Researcher: The target is a CpXC domain-containing protein from the Bacteroidota/Chlorobiota group.

Target sequence: MMLGPNMIIACPHCGFPAKIRTYFSWNTLGAVFWSDGKQVAPMKPEIPAFVFCRKCNNLYWIKDAKEICEEKNFKSFYSHLEEPRYIEFPSFMQFPMALEIIENKKYVRIEMLYCFNNLIRKKKESEITPDMQKIHEANLYALIDLFDENNENELIMKAEVYRNLGLFEKSITLLEKLNNPKLSLIKEKFLTEIKRNNKKLFKLFGPVYGYR

Starting minibinder: SEFDFLSDEEKEELNRLPNAFIQEFDREQFEKARKEGKSPLKAQYESDRNFFRLIADLLELQKKFVEEIKKRR

Folding the sequences together gives this model.
Amino acid sequence: MMLGPNMIIACPHCGFPAKIRTYFSWNTLGAVFWSDGKQVAPMKPEIPAFVFCRKCNNLYWIKDAKEICEEKNFKSFYSHLEEPRYIEFPSFMQFPMALEIIENKKYVRIEMLYCFNNLIRKKKESEITPDMQKIHEANLYALIDLFDENNENELIMKAEVYRNLGLFEKSITLLEKLNNPKLSLIKEKFLTEIKRNNKKLFKLFGPVYGYR
Amino acid sequence: SEFDFLSDEEKEELNRLPNAFIQEFDREQFEKARKEGKSPLKAQYESDRNFFRLIADLLELQKKFVEEIKKRR
């Protein structure tokens, strides 16, 4: 893992300045890529998308903050600044509030999808409540309307969402539109799981282990 | 599995190749965003985006590694 420069940002609600770290690269050893496109690796940090302002306590997305400068350009003025309060692992139930505050609905809804799926990746399905299921299903239907079929990544994401809903024929129809030969192995993996009537998140890529 | 014929050493090598490939991909995406004028913060978020093309490249990398091992034998 290699650290990038510290950035000085301003809360989009009140303008209160904060210092955040950036990262140039990560250790991706042992990376797994899941059918929702999420990469997980043991030494790759999850960078919080959402923070609380230390002055006004409002929630904001770091990407929506006004960027003031890199700290090193003005270190005598900014070296004392604290980081905003991170939500290291925002709970799934916090996402309805985030959807009301943050303008980029597609990005928030993708993060919401990943957050729900983290329970599956971590084998914590027993923690899924009926309320979480309702909110998750509503999020899946909303994502269908937000994904652009002319974008290869969004076409595949839309096909995954249809598969998670058990709408297999609609998922197949989208995957059949995917004509890029470089993506044929991806297409085959999705079609295989559909043939198995599998709605569940699955691994697209991961390490190969033996007897050691 | 299609990898069962590999030795433990070959499996370890196969697992190290994706790490270097992913790191170079992430570096390229970050540098591309920086060249486009994006701040370090914006460039970081662009490199963390979902790319099914990267997954496809990783699958192809595994396939080529297996083919190369078969050529040696």

Every structure and binding outcome here is a computed prediction, not a measurement.

The first candidate is L14A/P40E/Y45R/F52L. Binder L14 touches target V208, P40 meets target P5 and M7, Y45 meets target K63, and F52 sits among target G37, N153, I156, M157 and L204. Would swapping it in improve our hit?

Modeller: No, it is a large predicted setback. A14 keeps its contact and R45 gains a salt bridge to target E111, but E40 loses hold and L52 leaves target G37, M157 and L204. Leucine may fill that pocket poorly, though the edits can't be separated.

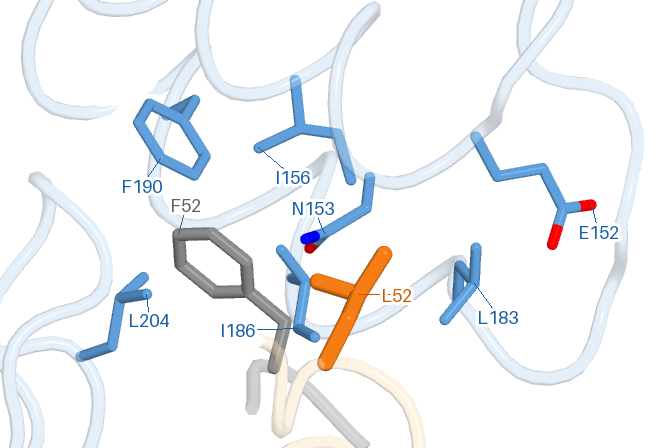
F52L near target I156, I186 and L204, with the old side chain gray, the new one orange and target residues blue. Each close-up shows one of several predicted models, with close polar atoms joined by dashes; the description keeps to bonds found in a majority of the models.

Researcher: In binder helix 1, D8 grazes the target's tail, I22 rests on target T28 and F33, and E31 has no lasting partner. Q62, in helix 3, meets target F205. True or false: D8Y/I22S/E31Y/Q62M strengthens binding.

Modeller: False; predicted binding is much weaker. The binder has no reliable placement, so contacts can't explain why. Losing I22's hydrophobic bulk is one possibility.

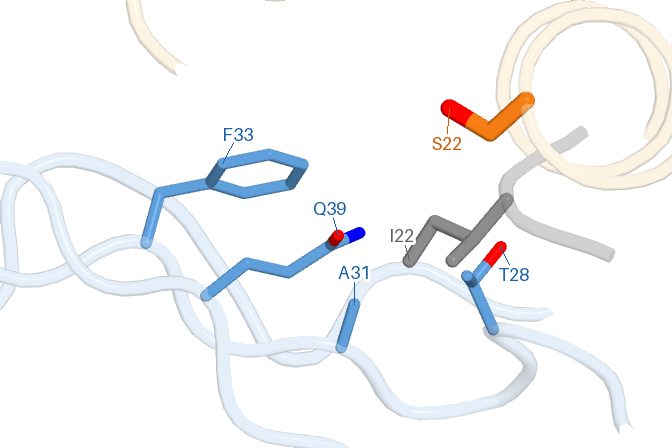
I22S beside target T28 and F33.

Researcher: Binder P18 touches target F205, K42 pairs with target E67, and F52 occupies its pocket. What's the likely effect of P18D/K42R/F52W?

Modeller: Likely a gain in binding, and all three edits carry forward. D18 keeps its contact, R42 adds a hydrogen bond to target K63's backbone, and W52 also reaches target I186 and F190. The larger ring plausibly fills the pocket better, though it isn't tested alone.

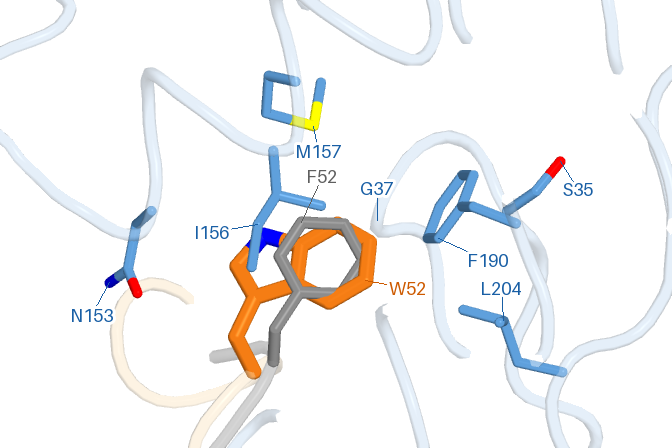
F52W among target I156, M157, F190 and L204.

Researcher: Binder P40 still meets target P5 and M7, W52 fills the pocket, and L58 lies against target F33 and F205. True or false: P40E/W52Y/L58N would outperform the best design so far.

Modeller: False, it is predicted to underperform badly. Y52 hydrogen-bonds to the target backbone but loses target I186 and F190, N58 loses target F33, and E40 only brushes target Y23. Polar groups probably replace this hydrophobic packing poorly.

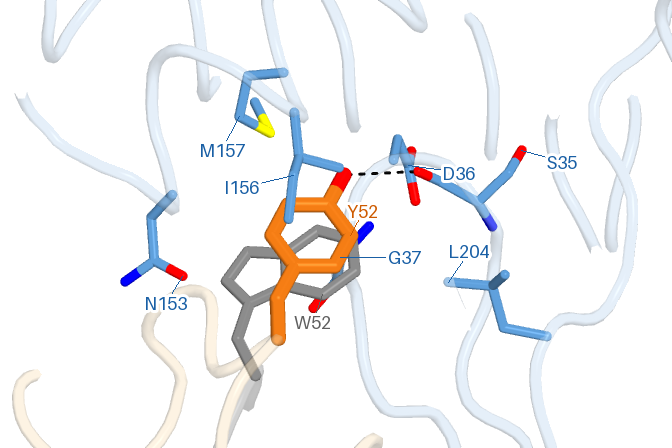
W52Y near target S35, G37 and M157.

Researcher: Binder L41, in helix 2, nestles among target I20, T22, I62 and E67. How does L41I compare?

Modeller: It probably matches the best design so far, so leucine stays. Isoleucine trades target I62 for M7, suggesting that either hydrophobic shape fits.

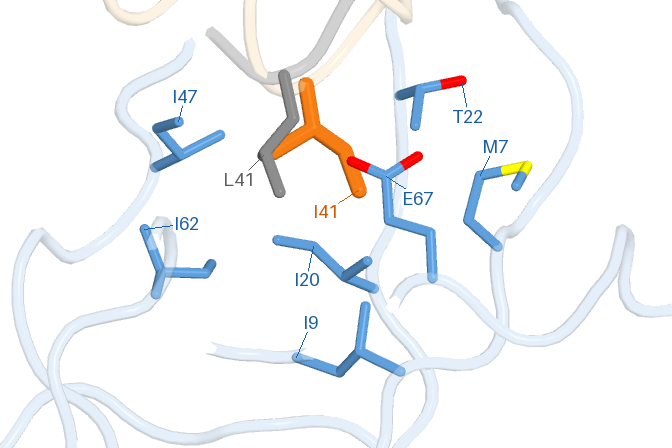
L41I among target M7, I20 and I62.

Researcher: Would P40V, at the binder's contact with target P5 and M7, improve our hit?

Modeller: Yes, a predicted improvement, and it is kept. Valine touches target T22 and F24 instead. This edit stands alone, and a small hydrophobic side chain seems to suit that surface.

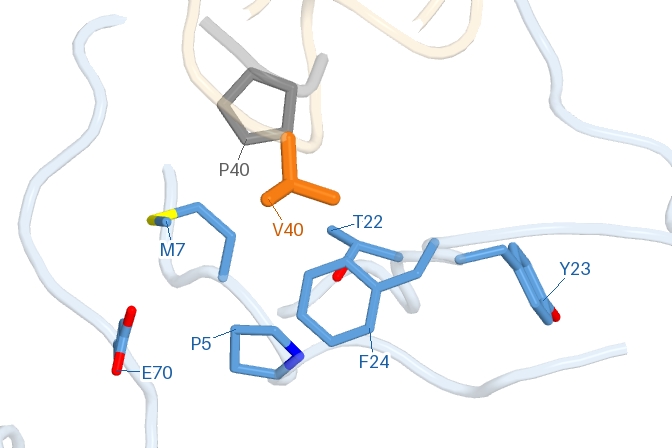
P40V near target P5, M7, T22 and F24.

Researcher: Binder L14 touches target V208, F30 touches target F24, and Y45 now rests on target I47. True or false: L14R/F30I/Y45N strengthens binding.

Modeller: False; the modelled loss is large. R14 leaves target V208, I30 shifts to target W26, and N45 has no stable partner. Giving up several hydrophobic contacts at once probably accounts for it.

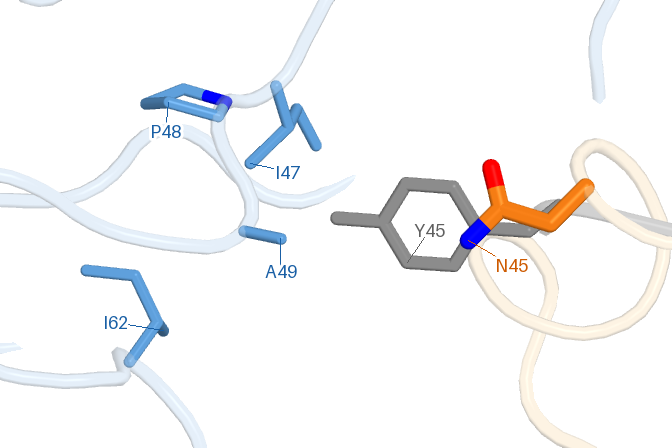
Y45N near target I47 and A49.

Researcher: Binder N19 hydrogen-bonds to target T28 and L29, and Q44 to target Y23's backbone. S47 and D48 skim target W26 and K44, respectively. What's the likely effect of N19H/Q44M/S47I/D48E?

Modeller: Likely no real change, so it is set aside. M44 and I47 lie against target W26, E48 forms salt bridges with target K38 and K44, and H19 bonds to target N27. These gains may just offset the lost hydrogen bonds.

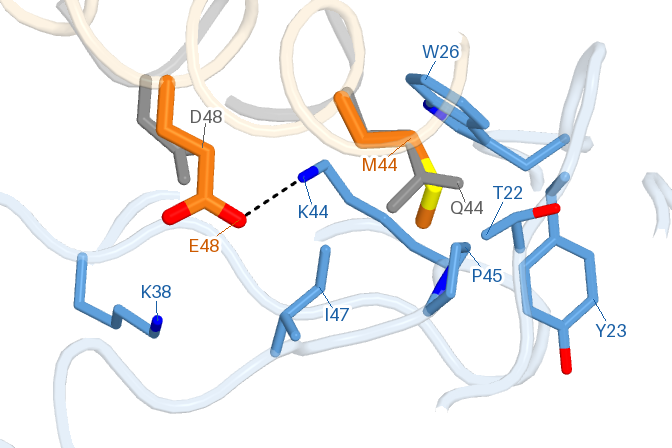
Q44M and D48E near target W26, K38 and K44.

Researcher: Binder E12 has no regular partner and F30 meets target F24. R42 pairs with target E67, and both it and Q44 bond to the target backbone. True or false: E12Q/F30Y/R42S/Q44R would outperform the best design so far.

Modeller: False, it is expected to underperform. Q12 stays unengaged, Y30 hardly reaches target F24, and S42 keeps only a hydrogen bond to target E67. The lost salt bridge and backbone bonds at binder positions 42 and 44 may contribute.

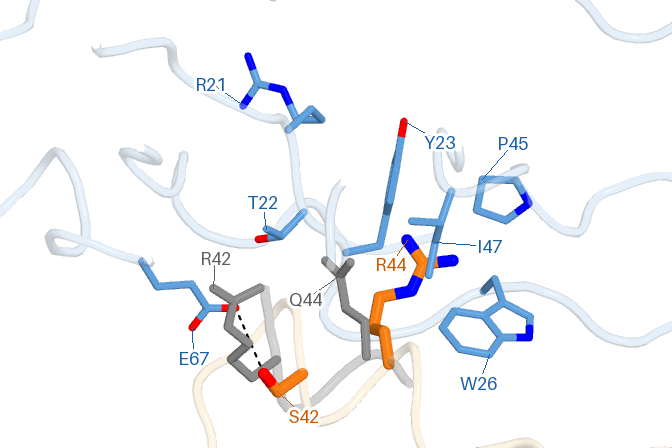
Q44R and R42S near target Y23, W26 and E67.

Researcher: Binder E60, in helix 3, just grazes target L185. How does E60Q compare?

Modeller: It probably ties, and glutamate stays. Glutamine settles against target L185, but this peripheral contact apparently adds little.

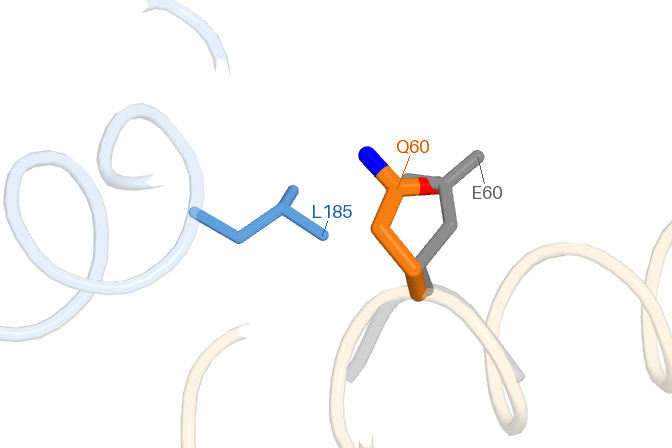
E60Q beside target L185.

Researcher: Binder D26 touches and hydrogen-bonds to target W26. Would D26V improve our hit?

Modeller: No, a predicted setback. Valine keeps the touch but cannot make the side-chain bond, and binder L41 and R42 also lose contacts. The position seems to need a hydrogen-bond acceptor.

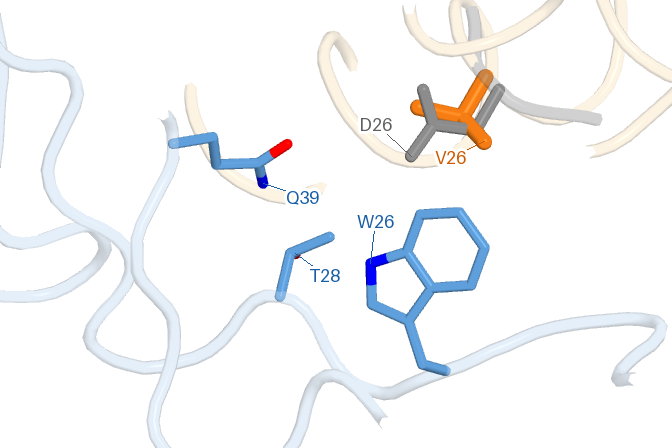
D26V near target W26 and Q39.

Researcher: Binder E12 is free, N19 bonds to target T28 and L29, and L41 sits by target I20 and I62. True or false: E12W/N19H/L41H strengthens binding.

Modeller: False; predicted binding falls sharply. W12 reaches target Y211 and R212, but H19 loses the hydrogen bonds and H41 touches only target I47. Since N19H also appears in a tie, I suspect the polar histidine at 41.

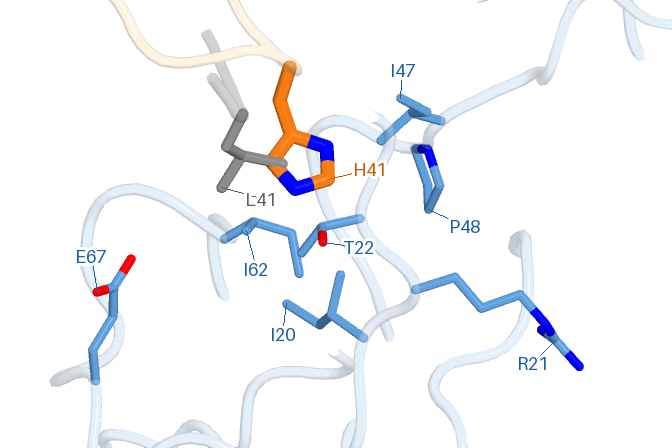
L41H near target I20, I47 and I62.

Researcher: Binder Y45 leans on target I47. What's the likely effect of Y45K?

Modeller: Likely no real change, so tyrosine stays. Lysine keeps that contact and bonds to the same residue's backbone, suggesting that a long side chain can replace the ring.

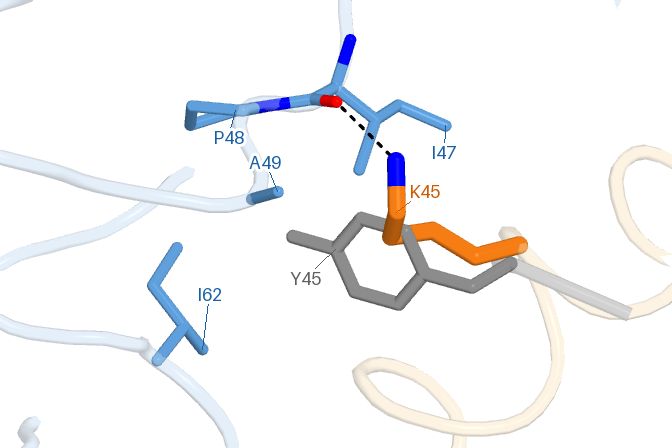
Y45K beside target I47.

Researcher: Binder K11 touches target V208 and Y209, D26 bonds to target W26, and D48 skims target K44. F51, in a loop, covers target F33, G37, K38, Q39 and L204. True or false: K11A/D26E/D48S/F51R would outperform the best design so far.

Modeller: True, it is predicted to outperform it, and all four edits carry forward. A11 keeps its contacts, S48 meets target W26 and I47, and the longer E26 adds a hydrogen bond to target Q39 and a salt bridge to target K44. R51 has no lasting contact, but binder N50 now bonds to target Y114. This polar network may outweigh the lost ring, though no edit is isolated.

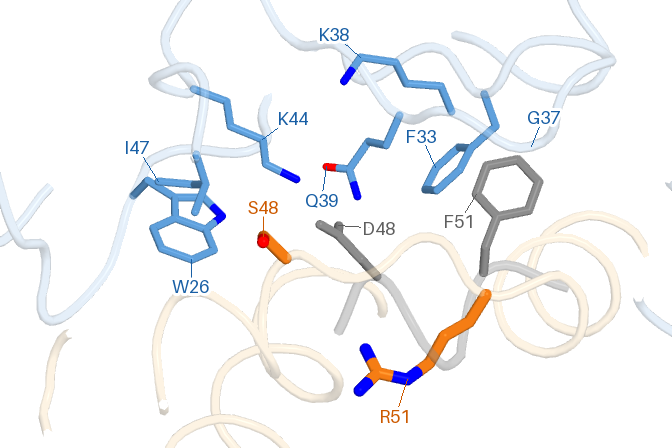
F51R and D48S near target W26, F33 and I47.

Researcher: Binder N15 bonds to target V208's backbone, F30 meets target F24, S48 touches target W26 and I47, and L58 spans target F33 and F205. How does N15L/F30L/S48M/L58M compare?

Modeller: It probably underperforms by a wide margin. L15 loses the hydrogen bond, L30 moves to target W26, M48 leaves that tryptophan, and M58 loses target F33. Hydrophobicity alone seems insufficient without the right shape.

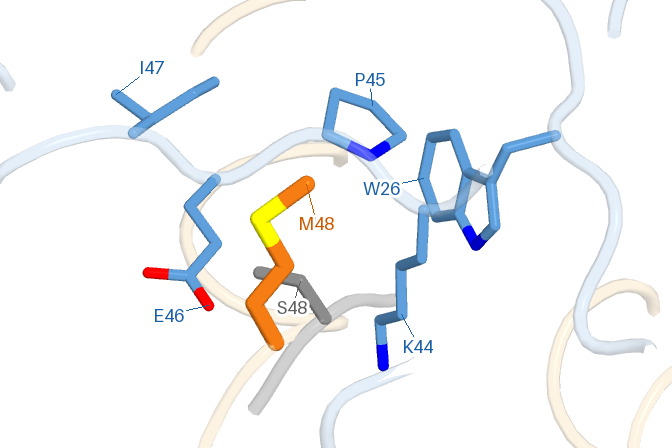
S48M near target W26 and I47.

Researcher: Binder Q44 bonds to the backbone of target R21 and Y23. Would Q44F improve our hit?

Modeller: No, it is predicted to be a lateral change, so glutamine stays. The ring contacts target Y23, W26, P45 and I47, which plausibly compensates for the lost bonds.

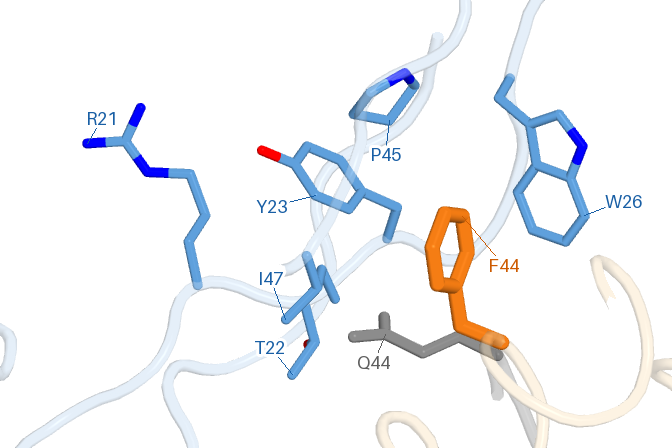
Q44F among target Y23, W26 and I47.

Researcher: Binder F3 touches target V208, L41 meets target I20, I62 and E67, and L59 lies against target L185, I186, K189 and F205. True or false: F3L/L41E/L59M strengthens binding.

Modeller: False; computed binding is far weaker. L3 keeps its contact and M59 trades target F205 for L204, but E41 disengages. A negative charge probably suits this hydrophobic patch beside target E67 poorly.

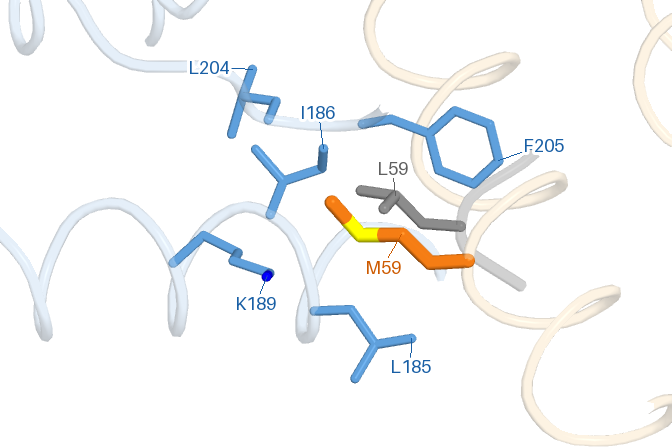
L59M near target L185, L204 and F205.

Researcher: Which design is best overall?

Modeller: The one carrying K11A/P18D/D26E/P40V/K42R/D48S/F51R/F52W. It has a confidently modelled interface and is predicted to bind far better than the start.

Final sequence: SEFDFLSDEEAEELNRLDNAFIQEFEREQFEKARKEGKSVLRAQYESSRNRWRLIADLLELQKKFVEEIKKRR

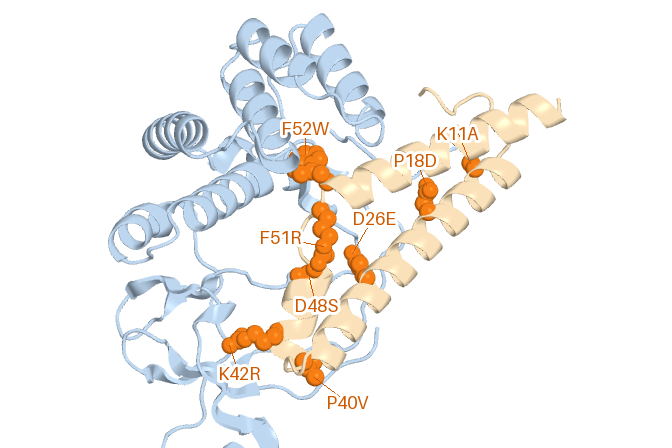
The final complex, with the target pale blue, the binder pale orange and changed side chains as orange spheres.

Researcher: What does this target want from a binder?

Modeller: The predictions favor tryptophan at binder position 52, in the pocket lined by target I156, M157, I186 and F190, with I22, I55, L58 and L59 covering the surface around target F33 and F205. In helix 2, they favor valine at 40, leucine or isoleucine at 41, and arginine at 42 facing target E67. In helix 1, they favor an acidic residue at 26 near target W26 and K44, and retain N15's backbone bond and the hydrophobic L14 and F30. Binder positions 44, 45 and 60 accept some substitutions.

They disfavor valine at 26 and, on evidence from combined edits only, glutamate at 40, polar residues at 41, smaller side chains at 52, and replacing F30 or L58.